A minibinder against a Lactobacillales ABC transporter ATP-binding protein

The binder covers a surface of helices, strands and loops on an ABC transporter ATP-binding protein from Lactobacillales. This surface mixes hydrophobic side chains with charged ones and with exposed loop backbone. The binder is a helical miniprotein of 90 residues. All structures and binding outcomes here are computer predictions, and none has been measured.

Target sequence: MVSEELFRLTRIKKSFGEKKVLKGVDLTVNKGDIVGFLGLNGEGKSTLTKILLGLITQDEGEVIRNFNVKKDAGVMLQEISVPERMKVIEWIDMIRRFSNSSKTSEEILEAVNLSNERHKYCNTLSGGQQRRAQFATAIASNPKILILDEPTVGMDIVSKRAFWDTLINFSFESDLTIILISHDLEEVSEFCNRIVVLDKGFIKLDHKMVDINKQLQNNSLYSLEKSSITEKRLEAMNHLIFKYENDELLFTDSDIDTVVFDNHISVRLLNKKQKTLRELFMEVLEND

Starting binder: SKKIYPAARNPKVFASFESIFFLLMQAEDVGFDNKRDFDEMILYLRYQFNKLKKYREEFQEVFDLFERLAAGDLSAISKMLPVIRDIEEN

Modelled complex:
């Protein structure tokens, strides 16, 4: 079955004065994609999302939207901005009614665990509660696309887990497309089904997470602590050593049978070193 | 003719205009037959514009349009959107 395109960006360029921020970005996102949108420079990612949402206009290139930004987009910005003198339920009701959403304010409040706070003024909420209230307004329209800019910043570990559980449950019900701007690679690795890296004005990487995980697994190494073997065994395996690192001998996957069976190294002494998503990310950025 | 908005580079100013922009986009097609919905929109927008009041002279056009909107002129919504886009292009 062919994936249905939600939007397509073609050779998008954008500059602010002399600063070239986007230099020719190509990106197609399909319905149901949960995209981890990464990169060291937040300006490029923010600029691209603003172009997609129509807040600013590209200098060159084409934007094709198979959704209505006014009706179908939920947006959670990085800055906390709550209407301090409105009650939580008043704010959510306003957004829900503007979008003519089929969800009730009670359903939305329950989804973000703010039912007990519905009659509180927004300025009395904790920072984490304010962030959940912002998320509530983003989902209040029952969107087709959800754009989340650093949504868990300022949350403790328990609150982050609860947020992600809520988002997962919500996305399961609606075949939701999500654009997640985050620098937390563990959350991206766990939640997103696609990774896109923007660096120096270009898309440097764009892969499904399953393919990234296969790549990380296939480049695994096996480590053996140097202190766990005799000098005689070390000398016998010298030709098998891929490299020395931190008092450890590293072997490639192709040599591991020789290490274990021909050199009699117990499998229990070997640790599989899987390349991390962070290591892959840094390699992509280093390849200019 | 294009205006220059030095304050628009401030992240807090930029975020306030983003919030205003997205609310106005959602409100543009609302008929406001219900005075409560209009009053709640104005309450939200007044809060956002109050955060920007020290830059009132720089953003005078959008402040004037908000005053027209608060007085009941719904046509101001569609006029504010391109002005805010120009501000964000700065």
């Amino acid at each position: 079955m062919v994936s249905e395109e939600l939007f397509r960006l073609t050779r998008i360029k954008k500059s602010f004065g002399e600063k070239k921020v986007l230099k020719g970005v190509d990106l197609t996102v399909n319905k149901g994609d949960i995209v981890g949108f990464l990169g060291l420079n937040g300006e490029g990612k923010s600029t691209l999302t603003k172009i997609l949402l129509g807040l600013i206009t590209q200098d060159e290139g084409e934007v094709i939207r198979n959704f209505n930004v006014k009706k179908d987009a939920g947006v959670m910005l990085q800055e906390i901005s709550v209407p301090e003198r409105m009650k939580v339920i008043e704010w959510i009701d306003m957004i829900r009614r503007f979008s003519n959403s089929s969800k009730t304010s009670e359903e939305i409040l329950e989804a973000v665990n703010l039912s007990n706070e519905r009659h509180k003024y927004c300025n009395t909420l904790s920072g984490g509660q304010q962030r959940r209230a912002q998320f509530a307004t983003a989902i209040a329209s029952n969107p087709k696309i959800l754009i989340l800019d650093e949504p868990t910043v300022g949350m403790d570990i328990v609150s982050k887990r609860a947020f992600w559980d809520t988002l997962i449950n919500f996305s399961f019900e609606s075949d939701l497309t999500i654009i997640l701007i985050s620098h937390d690679l563990e959350e991206v690795s766990e939640f997103c089904n696609r990774i896109v890296v923007l660096d120096k004005g270009f898309i440097k990487l764009d892969h499904k997470m399953v393919d990234i995980n296969k790549q990380l697994q296939n480049n695994s190494l096996y480590s053996l602590e140097k202190s766990s073997i005799t000098e005689k065994r070390l000398e016998a395996m010298n030709h098998l050593i891929f490299k020395y690192e931190n008092d450890e001998l590293l072997f490639t996957d192709s040599d591991i049978d020789t290490v274990v069976f021909d050199n009699h190294i117990s499998v229990r002494l070997l640790n599989k070193k899987q390349k991390t998503l962070r290591e892959l990310f840094m390699e992509v950025l280093e390849n200019d | 003719s294009k205006k220059i908005y030095p304050a628009a580079r401030n992240p807090k100013v930029f975020a306030s205009f983003e919030s205003i922009f997205f609310l106005l986009m959602q409100a543009e097609d609302v008929g406001f037959d219900n005075k409560r919905d209009f009053d709640e929109m104005i309450l939200y927008l007044r809060y956002q514009f109050n955060k920007l009041k020290k830059y009132r002279e720089e953003f005078q056009e959008v402040f004037d349009l908000f005053e027209r909107l608060a007085a009941g002129d719904l046509s101001a919504i569609s006029k504010m959107l391109p002005v805010i886009r120009d501000i964000e292009e700065n």

At the start, binder helix 1 runs across the target from Lys50 and Leu55 to Phe98. Helix 2 lies along the target loop from Ser81 to Met86 and the helix bearing Met94 and Arg97, while helix 4 meets target Lys14 and the loop from Gly54 to Thr57. Each step makes one or more swaps in the parent, the best design so far, and is compared with it.

Step 1 is R85E+E89N, both in helix 4. Binder Arg85 hydrogen bonds to the backbone of target Gly54 and rests on Leu55. Binder Glu89 forms a salt bridge with target Lys14, touches Ile56 and hydrogen bonds to the Thr57 backbone. Introducing the pair is predicted to lower binding sharply. The variant cannot be placed reliably on the target, so its contacts are unknown. A glutamate side chain cannot donate arginine's hydrogen bond, and asparagine cannot form a salt bridge, but the two effects are not separated.

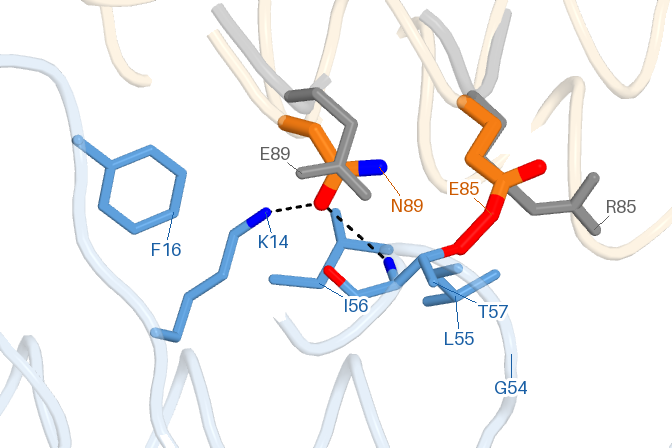
R85E+E89N near target Lys14 and Gly54 to Thr57, with old side chains gray, new ones orange and target residues blue. The close-ups each come from a single predicted structure, whose polar contacts are dashed; some don't hold up in repeat predictions, and the text doesn't count them.

Step 2 is F21E, in helix 1, where binder Phe21 lies against target Gly54 and Leu55. Once it is introduced, the design is expected to become a much weaker binder. No dependable bound arrangement emerges. The likely cause is that a charge, which is costly to strip of water, replaces a ring covering a nonpolar patch.

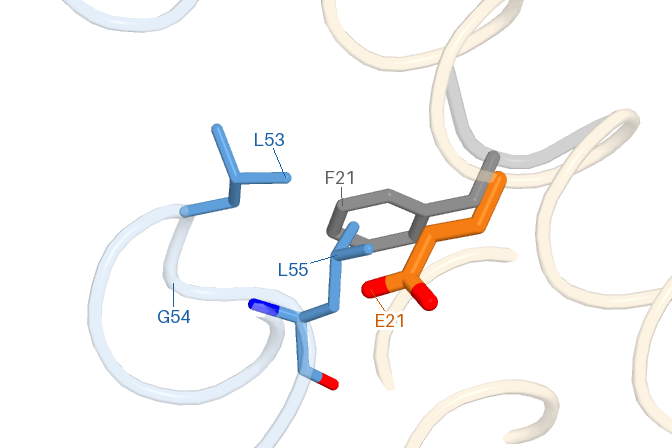
F21E beside target Leu53, Gly54 and Leu55.

Step 3 is Y47E, in helix 2. Binder Tyr47 hydrogen bonds to the backbone of target Val82 and leans on Pro83 and Glu84. In silico, the swap should raise affinity greatly, and the variant becomes the parent. Binder Glu47 touches target Pro83 and Arg85, while binder Lys51 takes over the hydrogen bond to the target's Val82 backbone. Removing tyrosine may let the helix settle better against this loop. The nearby target arginine could suit an acid, although no salt bridge appears.

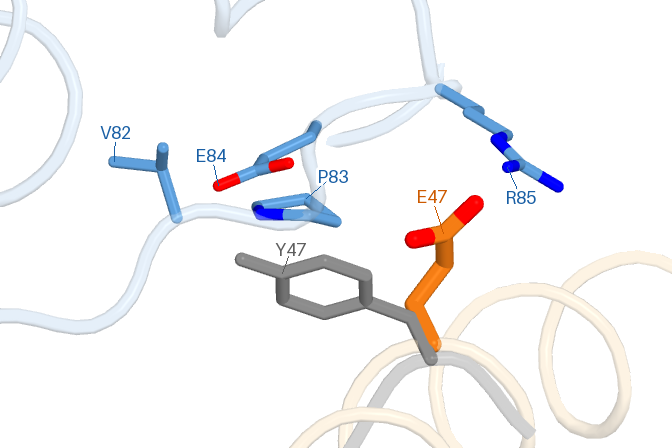
Y47E against the target loop from Val82 to Arg85.

Step 4 is F32I, in a binder loop where Phe32 contacts target Phe98. With this variant, the binder is predicted to hold the target more loosely, so the parent stays. Ile32 still reaches the target ring, and binder Asp29 and Arg36 gain contacts with target Lys70 and Asp93. However, binder Phe22, Met25 and Glu88 lose touch with target Leu77, Val69 and Leu55, respectively. The branched side chain probably fits the ring less well and shifts how the binder sits.

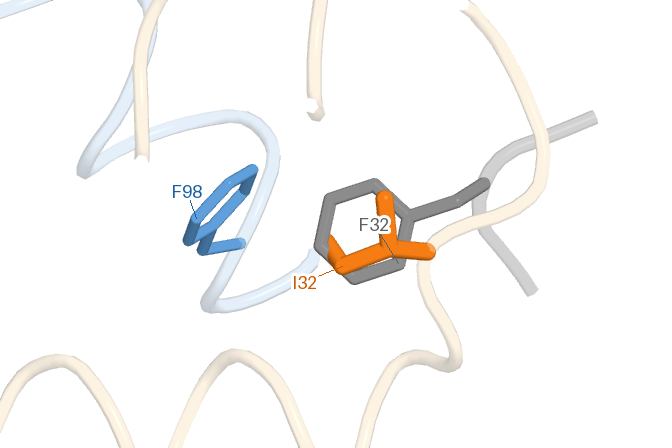
F32I next to target Phe98.

Step 5 is R36W+E47R, both in helix 2. Binder Arg36 sits near the like charge of target Arg97, and binder Glu47 touches target Pro83 and Arg85. All told, the variant is computed to bind far more weakly. It yields no trustworthy complex to inspect. The new arginine may be repelled by target Arg85, or the tryptophan may be too bulky, and neither can be blamed alone.

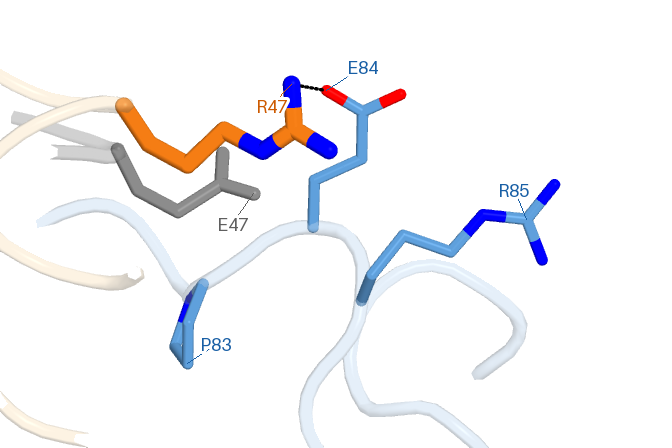
E47R with target Pro83, Glu84 and Arg85.

Step 6 is L43D, in helix 2, where binder Leu43 rests against target Met86. Introducing it is predicted to lower binding by a wide margin. Asp43 makes no lasting contact with the target, though binder Glu89 adds a hydrogen bond to target Thr57. In this parent, hydrophobic cover for the methionine seems to matter, and a short, charged side chain cannot supply it.

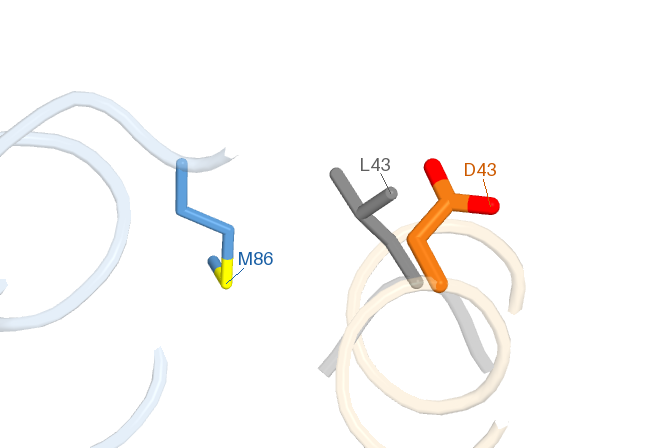
L43D beside target Met86.

Step 7 is D37P+Y44V, also in helix 2. Binder Asp37 forms a salt bridge with target Arg97, and binder Tyr44 nestles among target Pro83, Met86, Trp91 and Met94. Once both are introduced, the design is expected to become a weaker binder. Pro37 touches the arginine without a salt bridge, and Val44 reaches only target Pro83 and Met86. Binder Glu40 gives up its own bridge to target Arg97 and meets Met86, while binder Leu23 and Leu43 lose target Met94 and Met86. Lost charge pairing, a less filled hollow and proline's strain on a helix could all contribute.

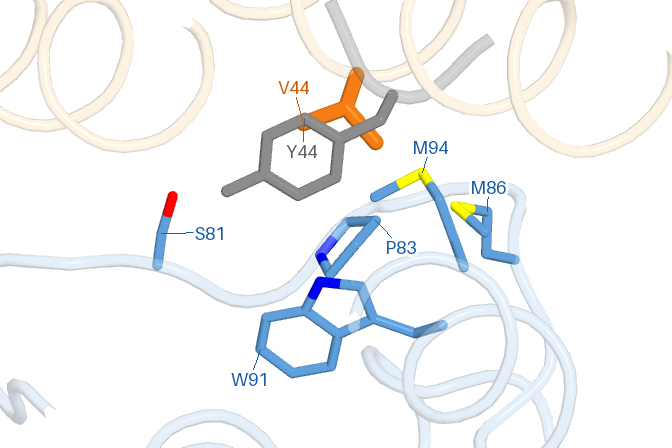
Y44V among target Ser81, Pro83, Met86, Trp91 and Met94.

Step 8 is F14D+E88I. Binder Phe14, in helix 1, only grazes target Lys50, while binder Glu88, in helix 4, forms a salt bridge with that lysine and touches target Leu55. In silico, the pair should not appreciably alter affinity, and it is not kept. Asp14 now pairs with the lysine, and Ile88 holds the leucine contact. Binder Phe22 and Gln26 also pick up target Leu55 and Phe98. The salt bridge has in effect moved between helices, which may explain the even result.

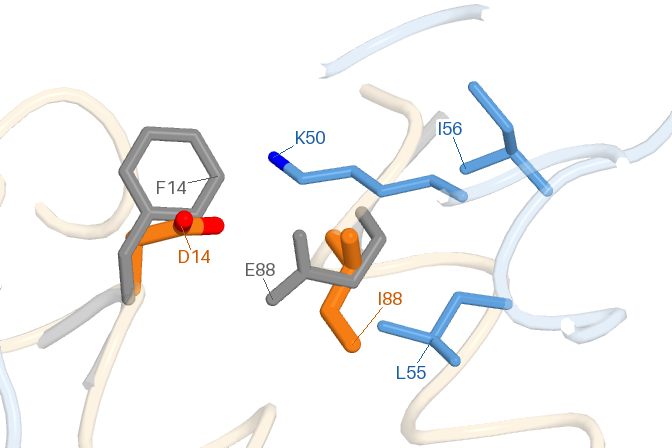
F14D+E88I around target Lys50, Leu55 and Ile56.

Step 9 is R9K+F22L. Binder Arg9 sits in a loop with no stable target contact, and binder Phe22, in helix 1, touches target Leu53, Val75 and Leu77. With this variant, the binder is predicted to bind about as before, and the parent stays. Lys9 is likewise free, Leu22 keeps only target Val75, and binder Arg36 gains a salt bridge with target Asp93. A smaller hydrophobic residue may suffice here, or the new bridge may offset a loss.

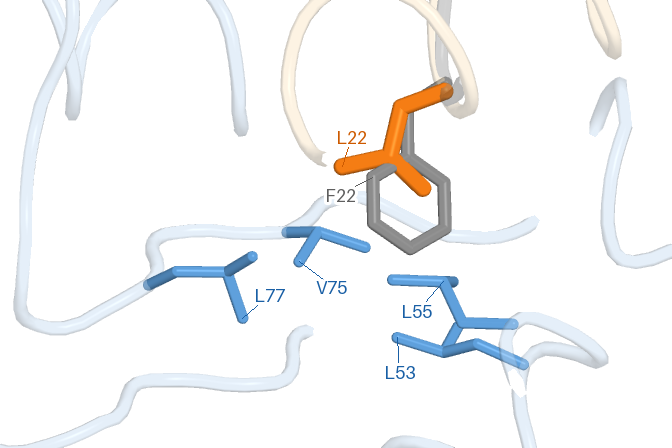
F22L facing target Leu53, Leu55, Val75 and Leu77.

Step 10 is E40N+E89S. Binder Glu40, in helix 2, touches target Met94 and pairs with Arg97, while binder Glu89 still engages target Lys14, Ile56 and Thr57. All told, the variant is computed to bind more strongly, and it becomes the parent. Asn40 lies against target Met86. Ser89 keeps the hydrogen bond to the target's Thr57 backbone and uses its own backbone to bond with Lys14. Binder Leu43 shifts from target Met86 to target Arg85, binder Asp37 replaces binder Leu23 against target Met94, and binder Arg36 no longer crowds target Arg97. Since salt bridges are lost, the gain may come from shorter side chains allowing a better fit, with each swap's share unknown.

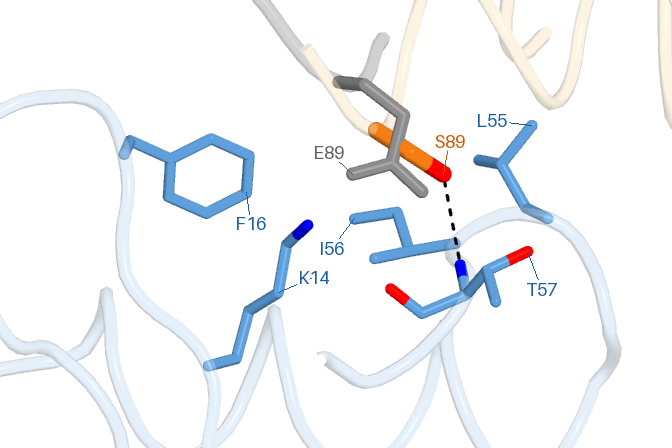
E89S near target Lys14, Phe16, Ile56 and Thr57.

Step 11 is F14R+E88L. In this parent, binder Phe14 contacts target Lys50 and Ile56, and binder Glu88 touches target Leu55 with no salt bridge. Introducing the pair is predicted to raise binding, and both swaps carry forward. Arg14 just brushes target Phe16 and Ile56, and Leu88 sits on target Leu55. Leucine is plausibly a better neighbor for leucine than an unpaired acid is. Isoleucine here brings no net gain in step 8, but the parent and partner swap differ, and the contacts do not settle which change helps.

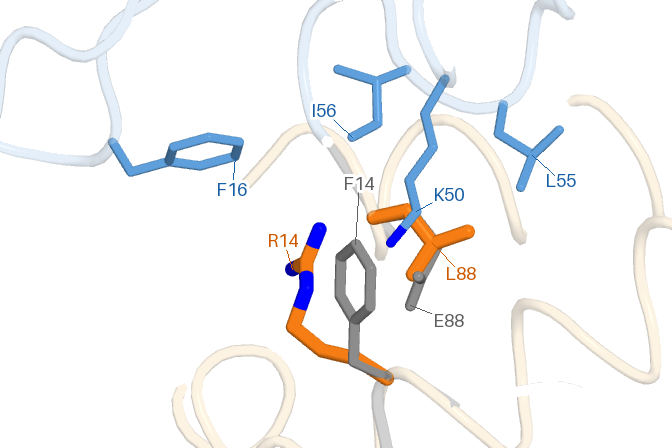
F14R+E88L with target Phe16, Lys50, Leu55 and Ile56.

Step 12 is S19N+L43D. Binder Ser19, in helix 1, makes only faint contact with target Glu79, Ile80 and Ser81, and binder Leu43 lies against target Arg85. Once these are introduced, the design is expected to be neither a clearly tighter nor a clearly weaker binder, so the parent stays. Asn19 hydrogen bonds to the backbone of target Glu79 and Ser81 and to the serine's side chain, and touches Ile80. Asp43 again finds no steady partner, while binder Tyr44 gains target Met86. The new hydrogen bonds may offset the penalty seen in step 6, or the leucine may matter less now that binder Asn40 covers the methionine.

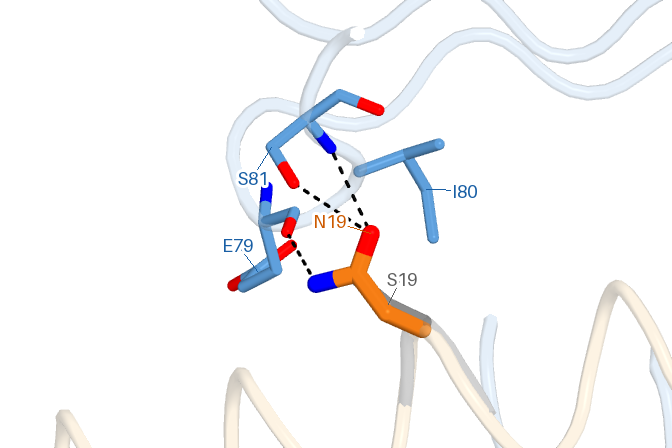
S19N beside target Glu79, Ile80 and Ser81.

Step 13 is R9T+N40Y. Binder Arg9 now skims target Phe16 and Gly17, and binder Asn40 touches target Met86. In silico, the pair should leave affinity about the same, and it is not kept. Thr9 has no stable contact, while Tyr40 retains the methionine and adds a hydrogen bond to target Glu90. That bond may do little more than replace bonds to water.

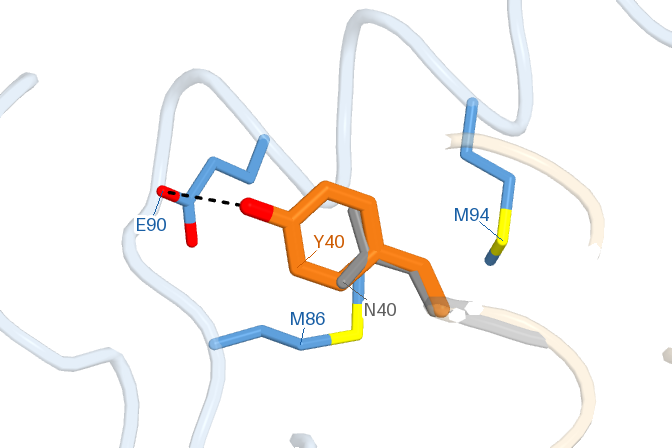
N40Y near target Met86, Glu90 and Met94.

Step 14 is E47F. In this parent, binder Glu47 hydrogen bonds to the backbone of target Glu84 and Arg85, but also lies against the like charge of Glu84. With this variant, the binder is predicted to bind much as before, and the parent stays. Phe47 rests on target Glu84, and binder Ser19 gains a hydrogen bond to the target's Ser81 backbone. Relief of repulsion may balance the lost bonds. This suggests that the gain in step 3 is not simply a need for negative charge or a lack of room for a ring.

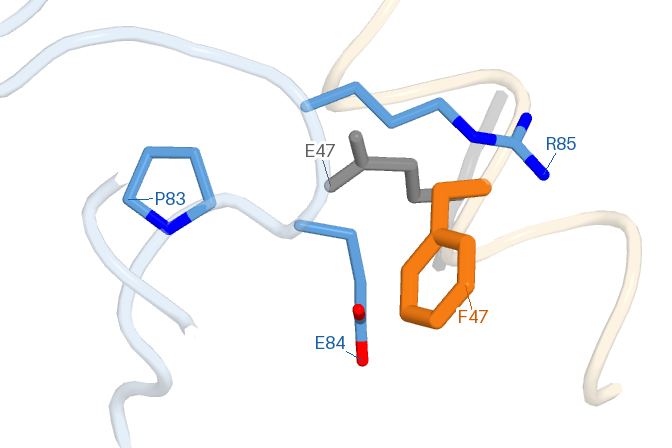
E47F against target Pro83, Glu84 and Arg85.

The best design in the series is the one from step 11, which carries F14R+E40N+Y47E+E88L+E89S. It is predicted to bind far more strongly than the start, and its interface is modelled with confidence.

Final binder: SKKIYPAARNPKVRASFESIFFLLMQAEDVGFDNKRDFDNMILYLREQFNKLKKYREEFQEVFDLFERLAAGDLSAISKMLPVIRDILSN

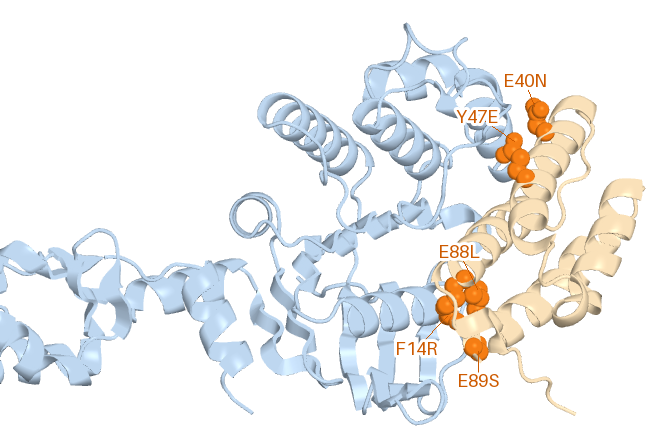
The whole final complex, with the target pale blue, the binder pale orange and the side chains that differ from the start as orange spheres.

For this target, the predictions favor hydrophobic cover on two patches. Binder Phe21, Phe22 and Leu88 cover the area around target Leu55, with leucine tolerated at position 22 in the pair tried. Binder Leu23, Val30, Phe32 and Met41 gather around target Phe98, and position 32 prefers phenylalanine to isoleucine. Salt bridges flank these patches, from binder Glu18 to target Lys50 and from binder Asp37 to target Arg97.

Along the target's loops, the predictions favor keeping backbone hydrogen bonds from binder Arg85 to target Gly54 and from binder Tyr44 to target Ser81. They also favor small neutral polar residues at binder positions 40 and 89, and arginine at 14 alongside leucine at 88, although all of these preferences rest on paired swaps. Position 47 does much better with glutamate than with tyrosine, and phenylalanine matches glutamate in the final design. The changes to avoid are an acid at position 21, an acid at 43 while that residue covers target Met86, and the combinations R85E+E89N, R36W+E47R and D37P+Y44V.